Point mutants of a minibinder against a YdhG-like domain-containing protein

The target was a YdhG-like domain-containing protein from Alteromonadales.

Target sequence: MDNLTRFINAIEHKVKQSDSQALVKLLTQASGYKPYLDGSIIGFGRYHYQYASGRSGQASVIAFSPRKQNIAIYIMPGFSQYQSQLSRLGKYKLGKSCLYINKLADVDLAVLADIAALSVKEMQNKYRCSAS

Starting binder sequence: GPSLSAAELAELFQMDFMPPIAQEFFRFVAEEDAAGEELTEEDYRESSEEEWRELERQASGTPYSEEELAVIRDYARAEGLVAEYARFLRALAQ

Predicted starting complex, target first:
Amino acid sequence: MDNLTRFINAIEHKVKQSDSQALVKLLTQASGYKPYLDGSIIGFGRYHYQYASGRSGQASVIAFSPRKQNIAIYIMPGFSQYQSQLSRLGKYKLGKSCLYINKLADVDLAVLADIAALSVKEMQNKYRCSAS
Amino acid sequence: GPSLSAAELAELFQMDFMPPIAQEFFRFVAEEDAAGEELTEEDYRESSEEEWRELERQASGTPYSEEELAVIRDYARAEGLVAEYARFLRALAQ
């Protein structure tokens, strides 16, 4: 049993567990990357940022973490390009690059998948991206 | 070293996308949540700009400089994770 399966199976809250399984499937399809566990964050893909100096860093292209109080979905470009989709998404809160939802039943999954796919494409257009 | 140069830091402050070092803060927040760690009154009390600057000085050097912490701080503030940032800084200072 791999780390990700163990992590999801350890989620005691049944709705959170099933939502996490569904979100793994949704983001795998929307991103085209296989999921991986990075601590308590489930990540998809890696983007590579290179400074003018030639030094580099990397992190997930898109990711989520099931939290006790909500689910945090990390949309790396932020939300300036997705305002139309957000108006149709359902019930959520926003940070700068985090979309917070209480449960998947609160949102339109097709709209969520659209935001995810668009954000992944925006990252791929800006940075070199690879599978994990 | 792992510390970013002044030119690299300037690039991060102008970056429109969430940078990798900000994702390290979010990893800490997720780990604390998964471990069942609850925010305390001390975390909320220590969430002012003056207290952050003092905690940042105490936390700086390993693995982040004060300037690198400033990048993380801007994300924590923008996300409304002010108490979590105080806790992050205290964890770094230990």

Structures and outcomes alike were computed: each verdict came from a model's rating of the interface, not from an assay.

The predicted grip of the Phe26Met mutant on the target neither tightened nor loosened relative to the starting design, which remained the reference. Phe26, in binder helix 2, lay against target Tyr74 and Cys98, whereas methionine reached only Tyr74. A flexible hydrophobic side chain appeared to be an adequate substitute for the ring.

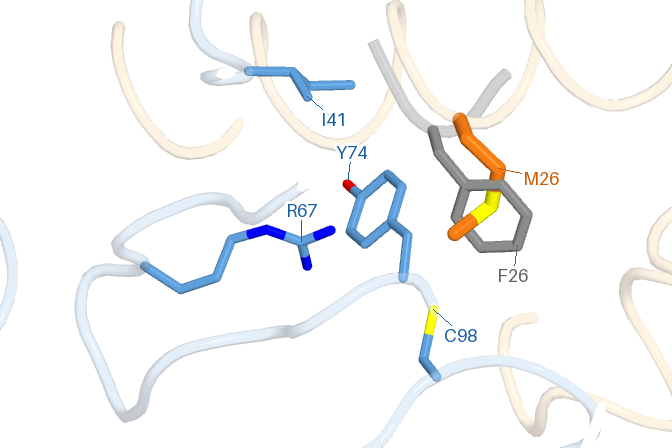
Phe26Met with target Ile41, Arg67, Tyr74 and Cys98, showing the old side chain in gray, the new one in orange and target residues in blue. In every panel, a dashed line is a polar contact in that particular model; some don't hold up in repeat predictions, and the text doesn't count them.

The effect of Glu79Met, in helix 4, was to reduce predicted binding sharply. Glu79 had hydrogen-bonded to the backbone of target Lys96, Ser97 and Cys98, and to target Tyr100. The mutant could not be placed reliably on the target, probably because methionine cannot reproduce the bonding of a carboxylate.

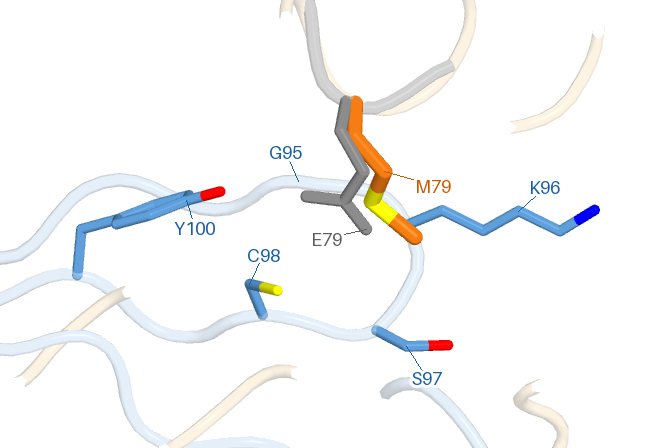
Glu79Met laid onto the reference pose, with target Gly95 to Cys98 and Tyr100.

Introducing Arg27Lys into helix 2 raised the binder's predicted affinity. Lysine kept the salt bridge that arginine had made with target Asp38 and added packing against Asp38 and Ile41, suggesting a better fit for the same positive charge. This mutant became the reference.

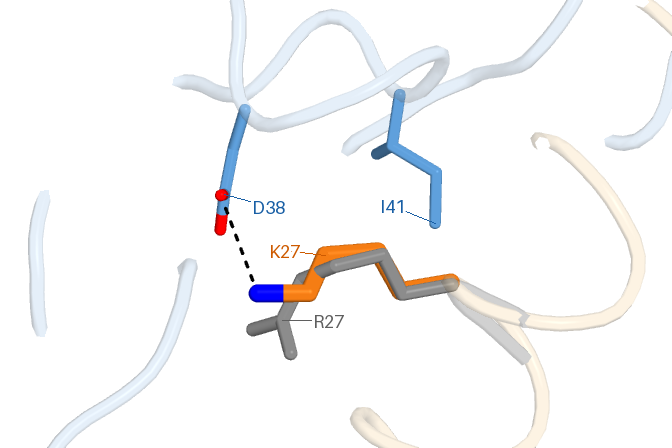
Arg27Lys with target Asp38 and Ile41.

Incorporating Phe17Gly, in the loop between helices 1 and 2, boosted predicted affinity. Phenylalanine had rested against target Pro77, Met123 and Tyr127, while glycine only grazed the target loops around Pro77 and Lys96. However, the backbone of binder Met15 gained a hydrogen bond to target Lys96, and binder Asp16 gained one to target Ser80. Removing the ring may have let the loop settle into a better position. The mutation was carried forward with Arg27Lys.

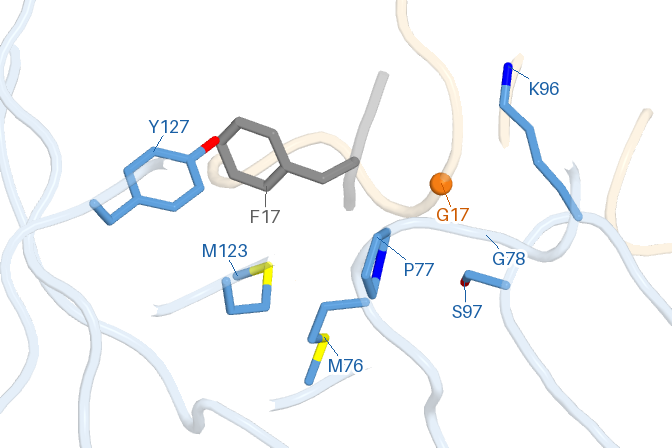
Phe17Gly with target Met76 to Gly78, Lys96, Ser97, Met123 and Tyr127.

The modelled grip of the Asp16Ile mutant loosened greatly. This loop residue exchanged its hydrogen bond to target Ser80 for contacts with target Tyr47, Met76, Met123 and Tyr127, and binder Gln23 switched its hydrogen bond from target Tyr47 to the backbone of Ser60. The added hydrophobic packing apparently did not make up for the disturbed polar contacts, and Asp16 was retained.

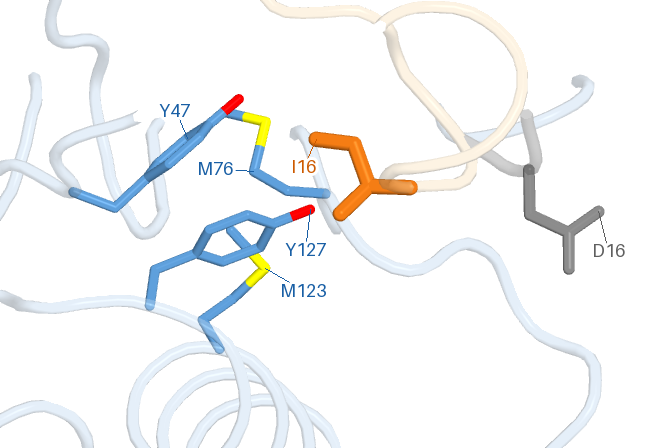
Asp16Ile, with the reference binder laid onto the new pose, beside target Tyr47, Met76, Met123 and Tyr127.

Ser3Gln, in the N-terminal loop, did essentially nothing to predicted binding. Serine had only brushed target Ser53, and glutamine formed a hydrogen bond to it through its own backbone. The side chain seemed to matter little here, and the reference was unchanged.

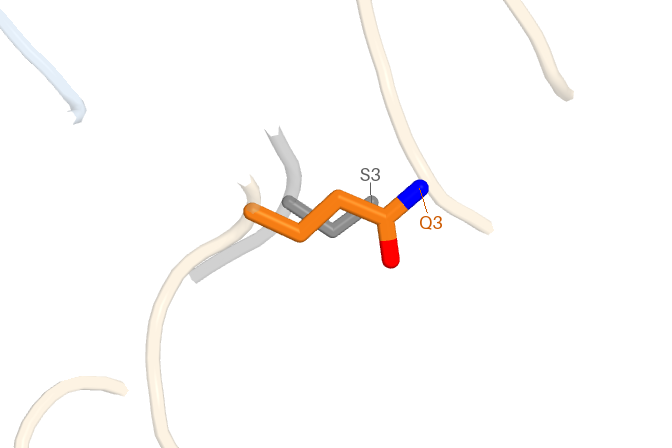
Ser3Gln, with no target residue near enough to be drawn.

Introducing Glu8Ser into helix 1 lowered predicted affinity. Glu8 had lain against target Tyr51 and Ser53, hydrogen-bonding to the Ser53 side chain and to the backbone of Ala52 and Ser53. Serine made only glancing contact, and binder Pro2 and Leu4 also lost their packing on this stretch of the target. Although polar, serine was probably too short to span the gap.

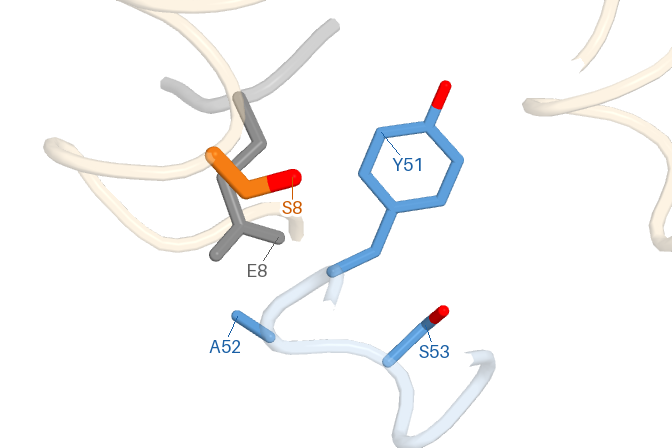
Glu8Ser with target Tyr51, Ala52 and Ser53.

Incorporating Glu79Val reduced predicted affinity severely. In the reference, glutamate hydrogen-bonded to the target backbone from Lys96 to Cys98 and to the side chains of Ser97 and Tyr100. The short, branched side chain of valine can make none of these bonds, and, as with methionine, no dependable binding arrangement emerged.

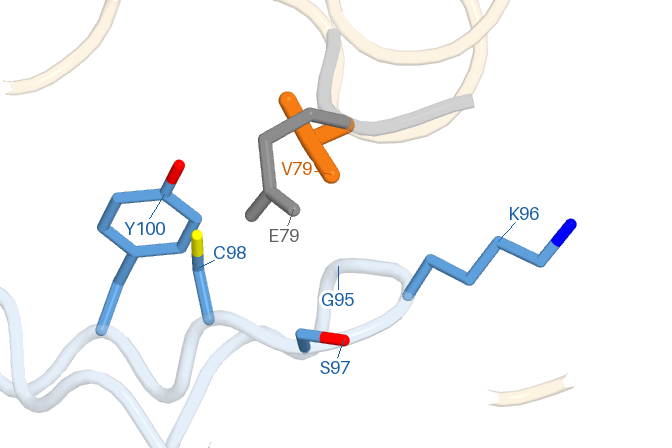
Glu79Val with target Gly95 to Cys98 and Tyr100.

The computed grip of the Glu8Leu mutant loosened. Leucine preserved the contact with target Tyr51 but lost the hydrogen bonds to Ala52 and Ser53, and binder Pro2 again came away from target Gly54. Packing against the tyrosine thus seemed insufficient without a polar group at the tip of the side chain.

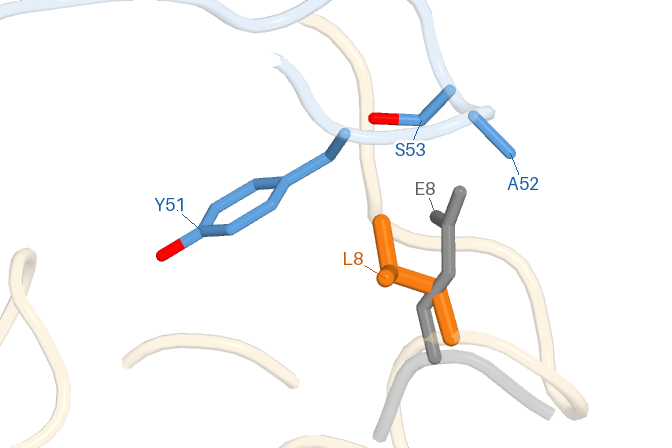
Glu8Leu with target Tyr51, Ala52 and Ser53.

Glu31Ser, in helix 2, had essentially no effect on predicted binding. Glutamate had formed a hydrogen bond with target Ser40, which the shorter serine scarcely reached. That bond appeared dispensable, in contrast to those of binder Glu8 and Glu79. The mutation was not carried forward.

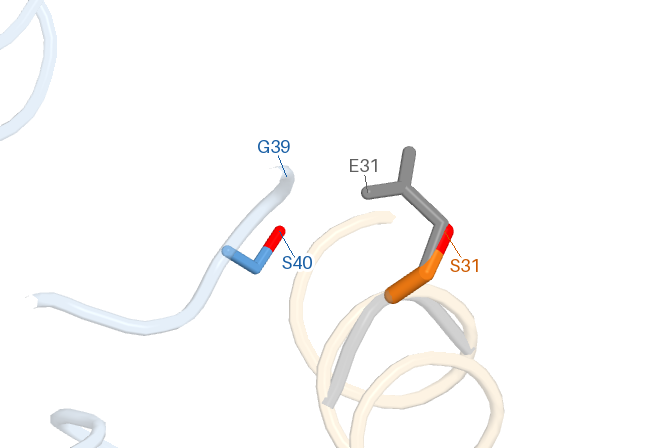
Glu31Ser with target Gly39 and Ser40.

Introducing Glu68Ser into helix 4 lowered the expected affinity. Glu68 had formed a salt bridge with target Arg55, whereas serine, shorter and uncharged, made no lasting contact with the target. Loss of the charge pair was the likely cause, and glutamate stayed in the reference.

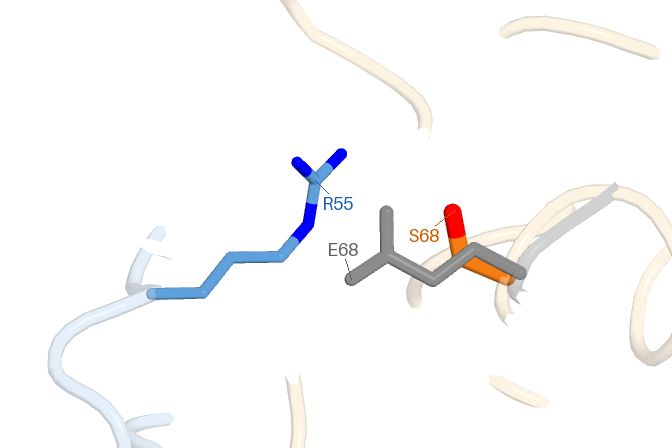
Glu68Ser with target Arg55.

Incorporating Asp16Tyr reduced predicted affinity by a wide margin. The hydrogen bond to target Ser80 disappeared, and the ring only skimmed target Met76 and Pro77. Farther away, binder Glu8 lost its packing against target Tyr51 and its bond to the Ala52 backbone. Together with the isoleucine result, this suggested that a bulkier, more hydrophobic residue at position 16 unsettles the interface beyond its own site.

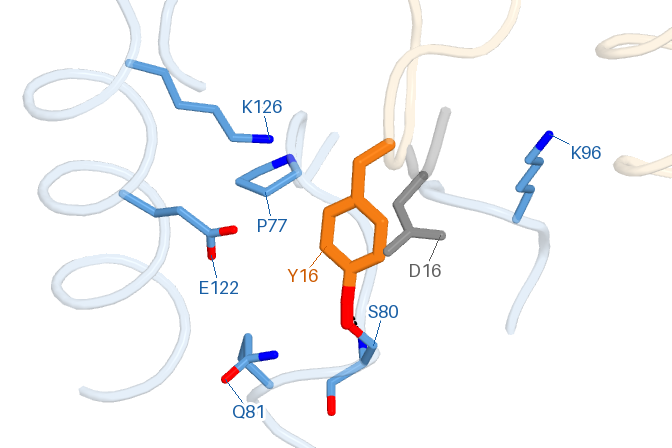
Asp16Tyr with target Pro77, Ser80, Gln81, Lys96, Glu122 and Lys126.

The predicted grip of the Glu8Ala mutant also loosened. Alanine had no persistent contact with the target, and binder Pro2 and Leu4 lost their packing, as they had with serine. New contacts from binder Gln23 to target Ser60 and from binder Glu79 to target Lys96 did not compensate. Serine, leucine and alanine all gave up the hydrogen bonds to target Ala52 and Ser53, which was the simplest explanation for their shared outcome.

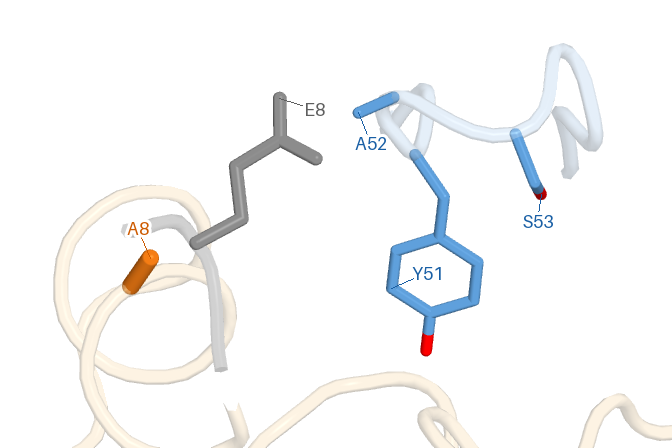
Glu8Ala with target Tyr51, Ala52 and Ser53.

The effect of Glu79His was to reduce predicted binding, though less drastically than methionine or valine had. Histidine still lay against target Gly95 and Cys98 and hydrogen-bonded to the Lys96 backbone and to Tyr100, but the bonds to Ser97 and Cys98 were gone. A polar ring appeared able to do part of the work of the carboxylate, whose two oxygens can accept hydrogen bonds from several donors at once.

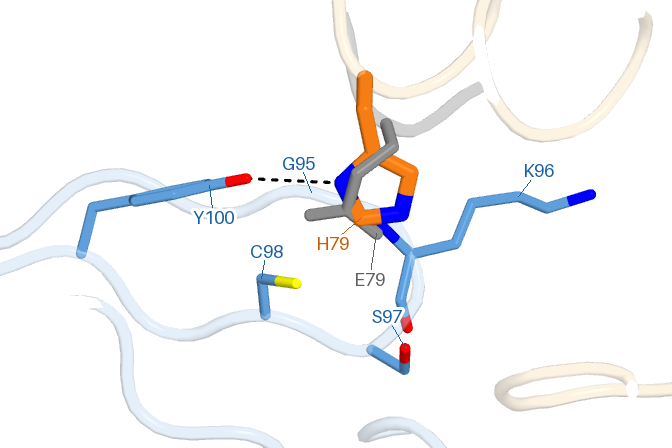
Glu79His with target Gly95 to Cys98 and Tyr100.

Introducing Ser47Leu into a binder loop raised predicted affinity. Neither serine nor leucine made sustained contact with the target, so the contacts did not explain the gain, although an indirect effect on the binder's own conformation was possible. This mutant became the reference.

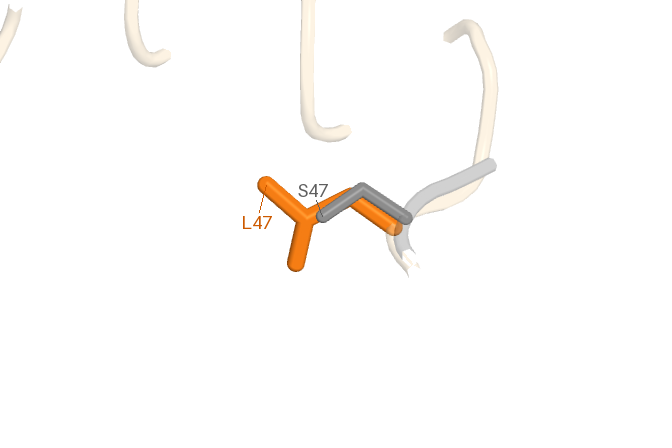
Ser47Leu, with no target residue near enough to be drawn.

Incorporating Tyr75Phe into helix 4 did not appreciably alter predicted affinity. Both rings lay against target Lys96 and Ser97, but only tyrosine hydrogen-bonded to Ser97. Bonds from binder Glu79 to the target Ser97 side chain and from binder Glu31 to the target Ser40 backbone also lapsed. The ring seemed to matter more than its hydroxyl, and the reference kept tyrosine.

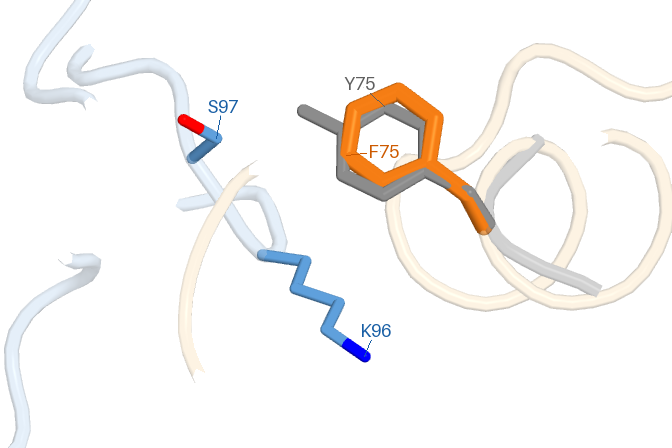
Tyr75Phe with target Lys96 and Ser97.

The best design overall combined Arg27Lys, Phe17Gly and Ser47Leu. It was predicted to bind far better than the starting design, and its interface was modelled with confidence.

Final binder sequence: GPSLSAAELAELFQMDGMPPIAQEFFKFVAEEDAAGEELTEEDYRELSEEEWRELERQASGTPYSEEELAVIRDYARAEGLVAEYARFLRALAQ

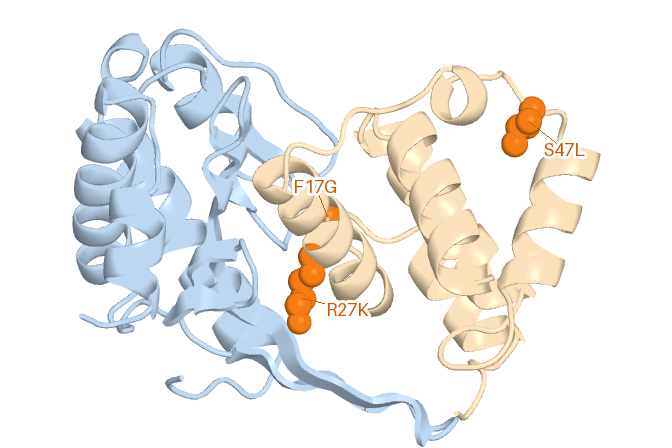
The final complex, with the target in pale blue, the binder in pale orange and the side chains that differ from the start as orange spheres.

Taken together, the predictions favored a binder anchored by acidic side chains. The most sensitive positions were Glu79, bonded to target Lys96 to Cys98 and Tyr100, and Asp16, bonded to target Ser80. Next came Glu8, which reached target Ala52 and Ser53, and Glu68, which paired with target Arg55. The predictions also preferred lysine to arginine at binder position 27, opposite target Asp38, glycine to phenylalanine at position 17 and, for reasons not evident at the interface, leucine to serine at position 47.

Other binder positions were more forgiving: methionine served at 26 against target Tyr74, phenylalanine served at 75 against target Lys96, and positions 3 and 31 each accepted another polar residue. The changes to avoid, on these predictions, were hydrophobic or aromatic replacements at 16 and 79, and shorter, uncharged residues at 8 and 68. Even where such a mutation kept or added packing, predicted binding fell when the acidic side chain was lost.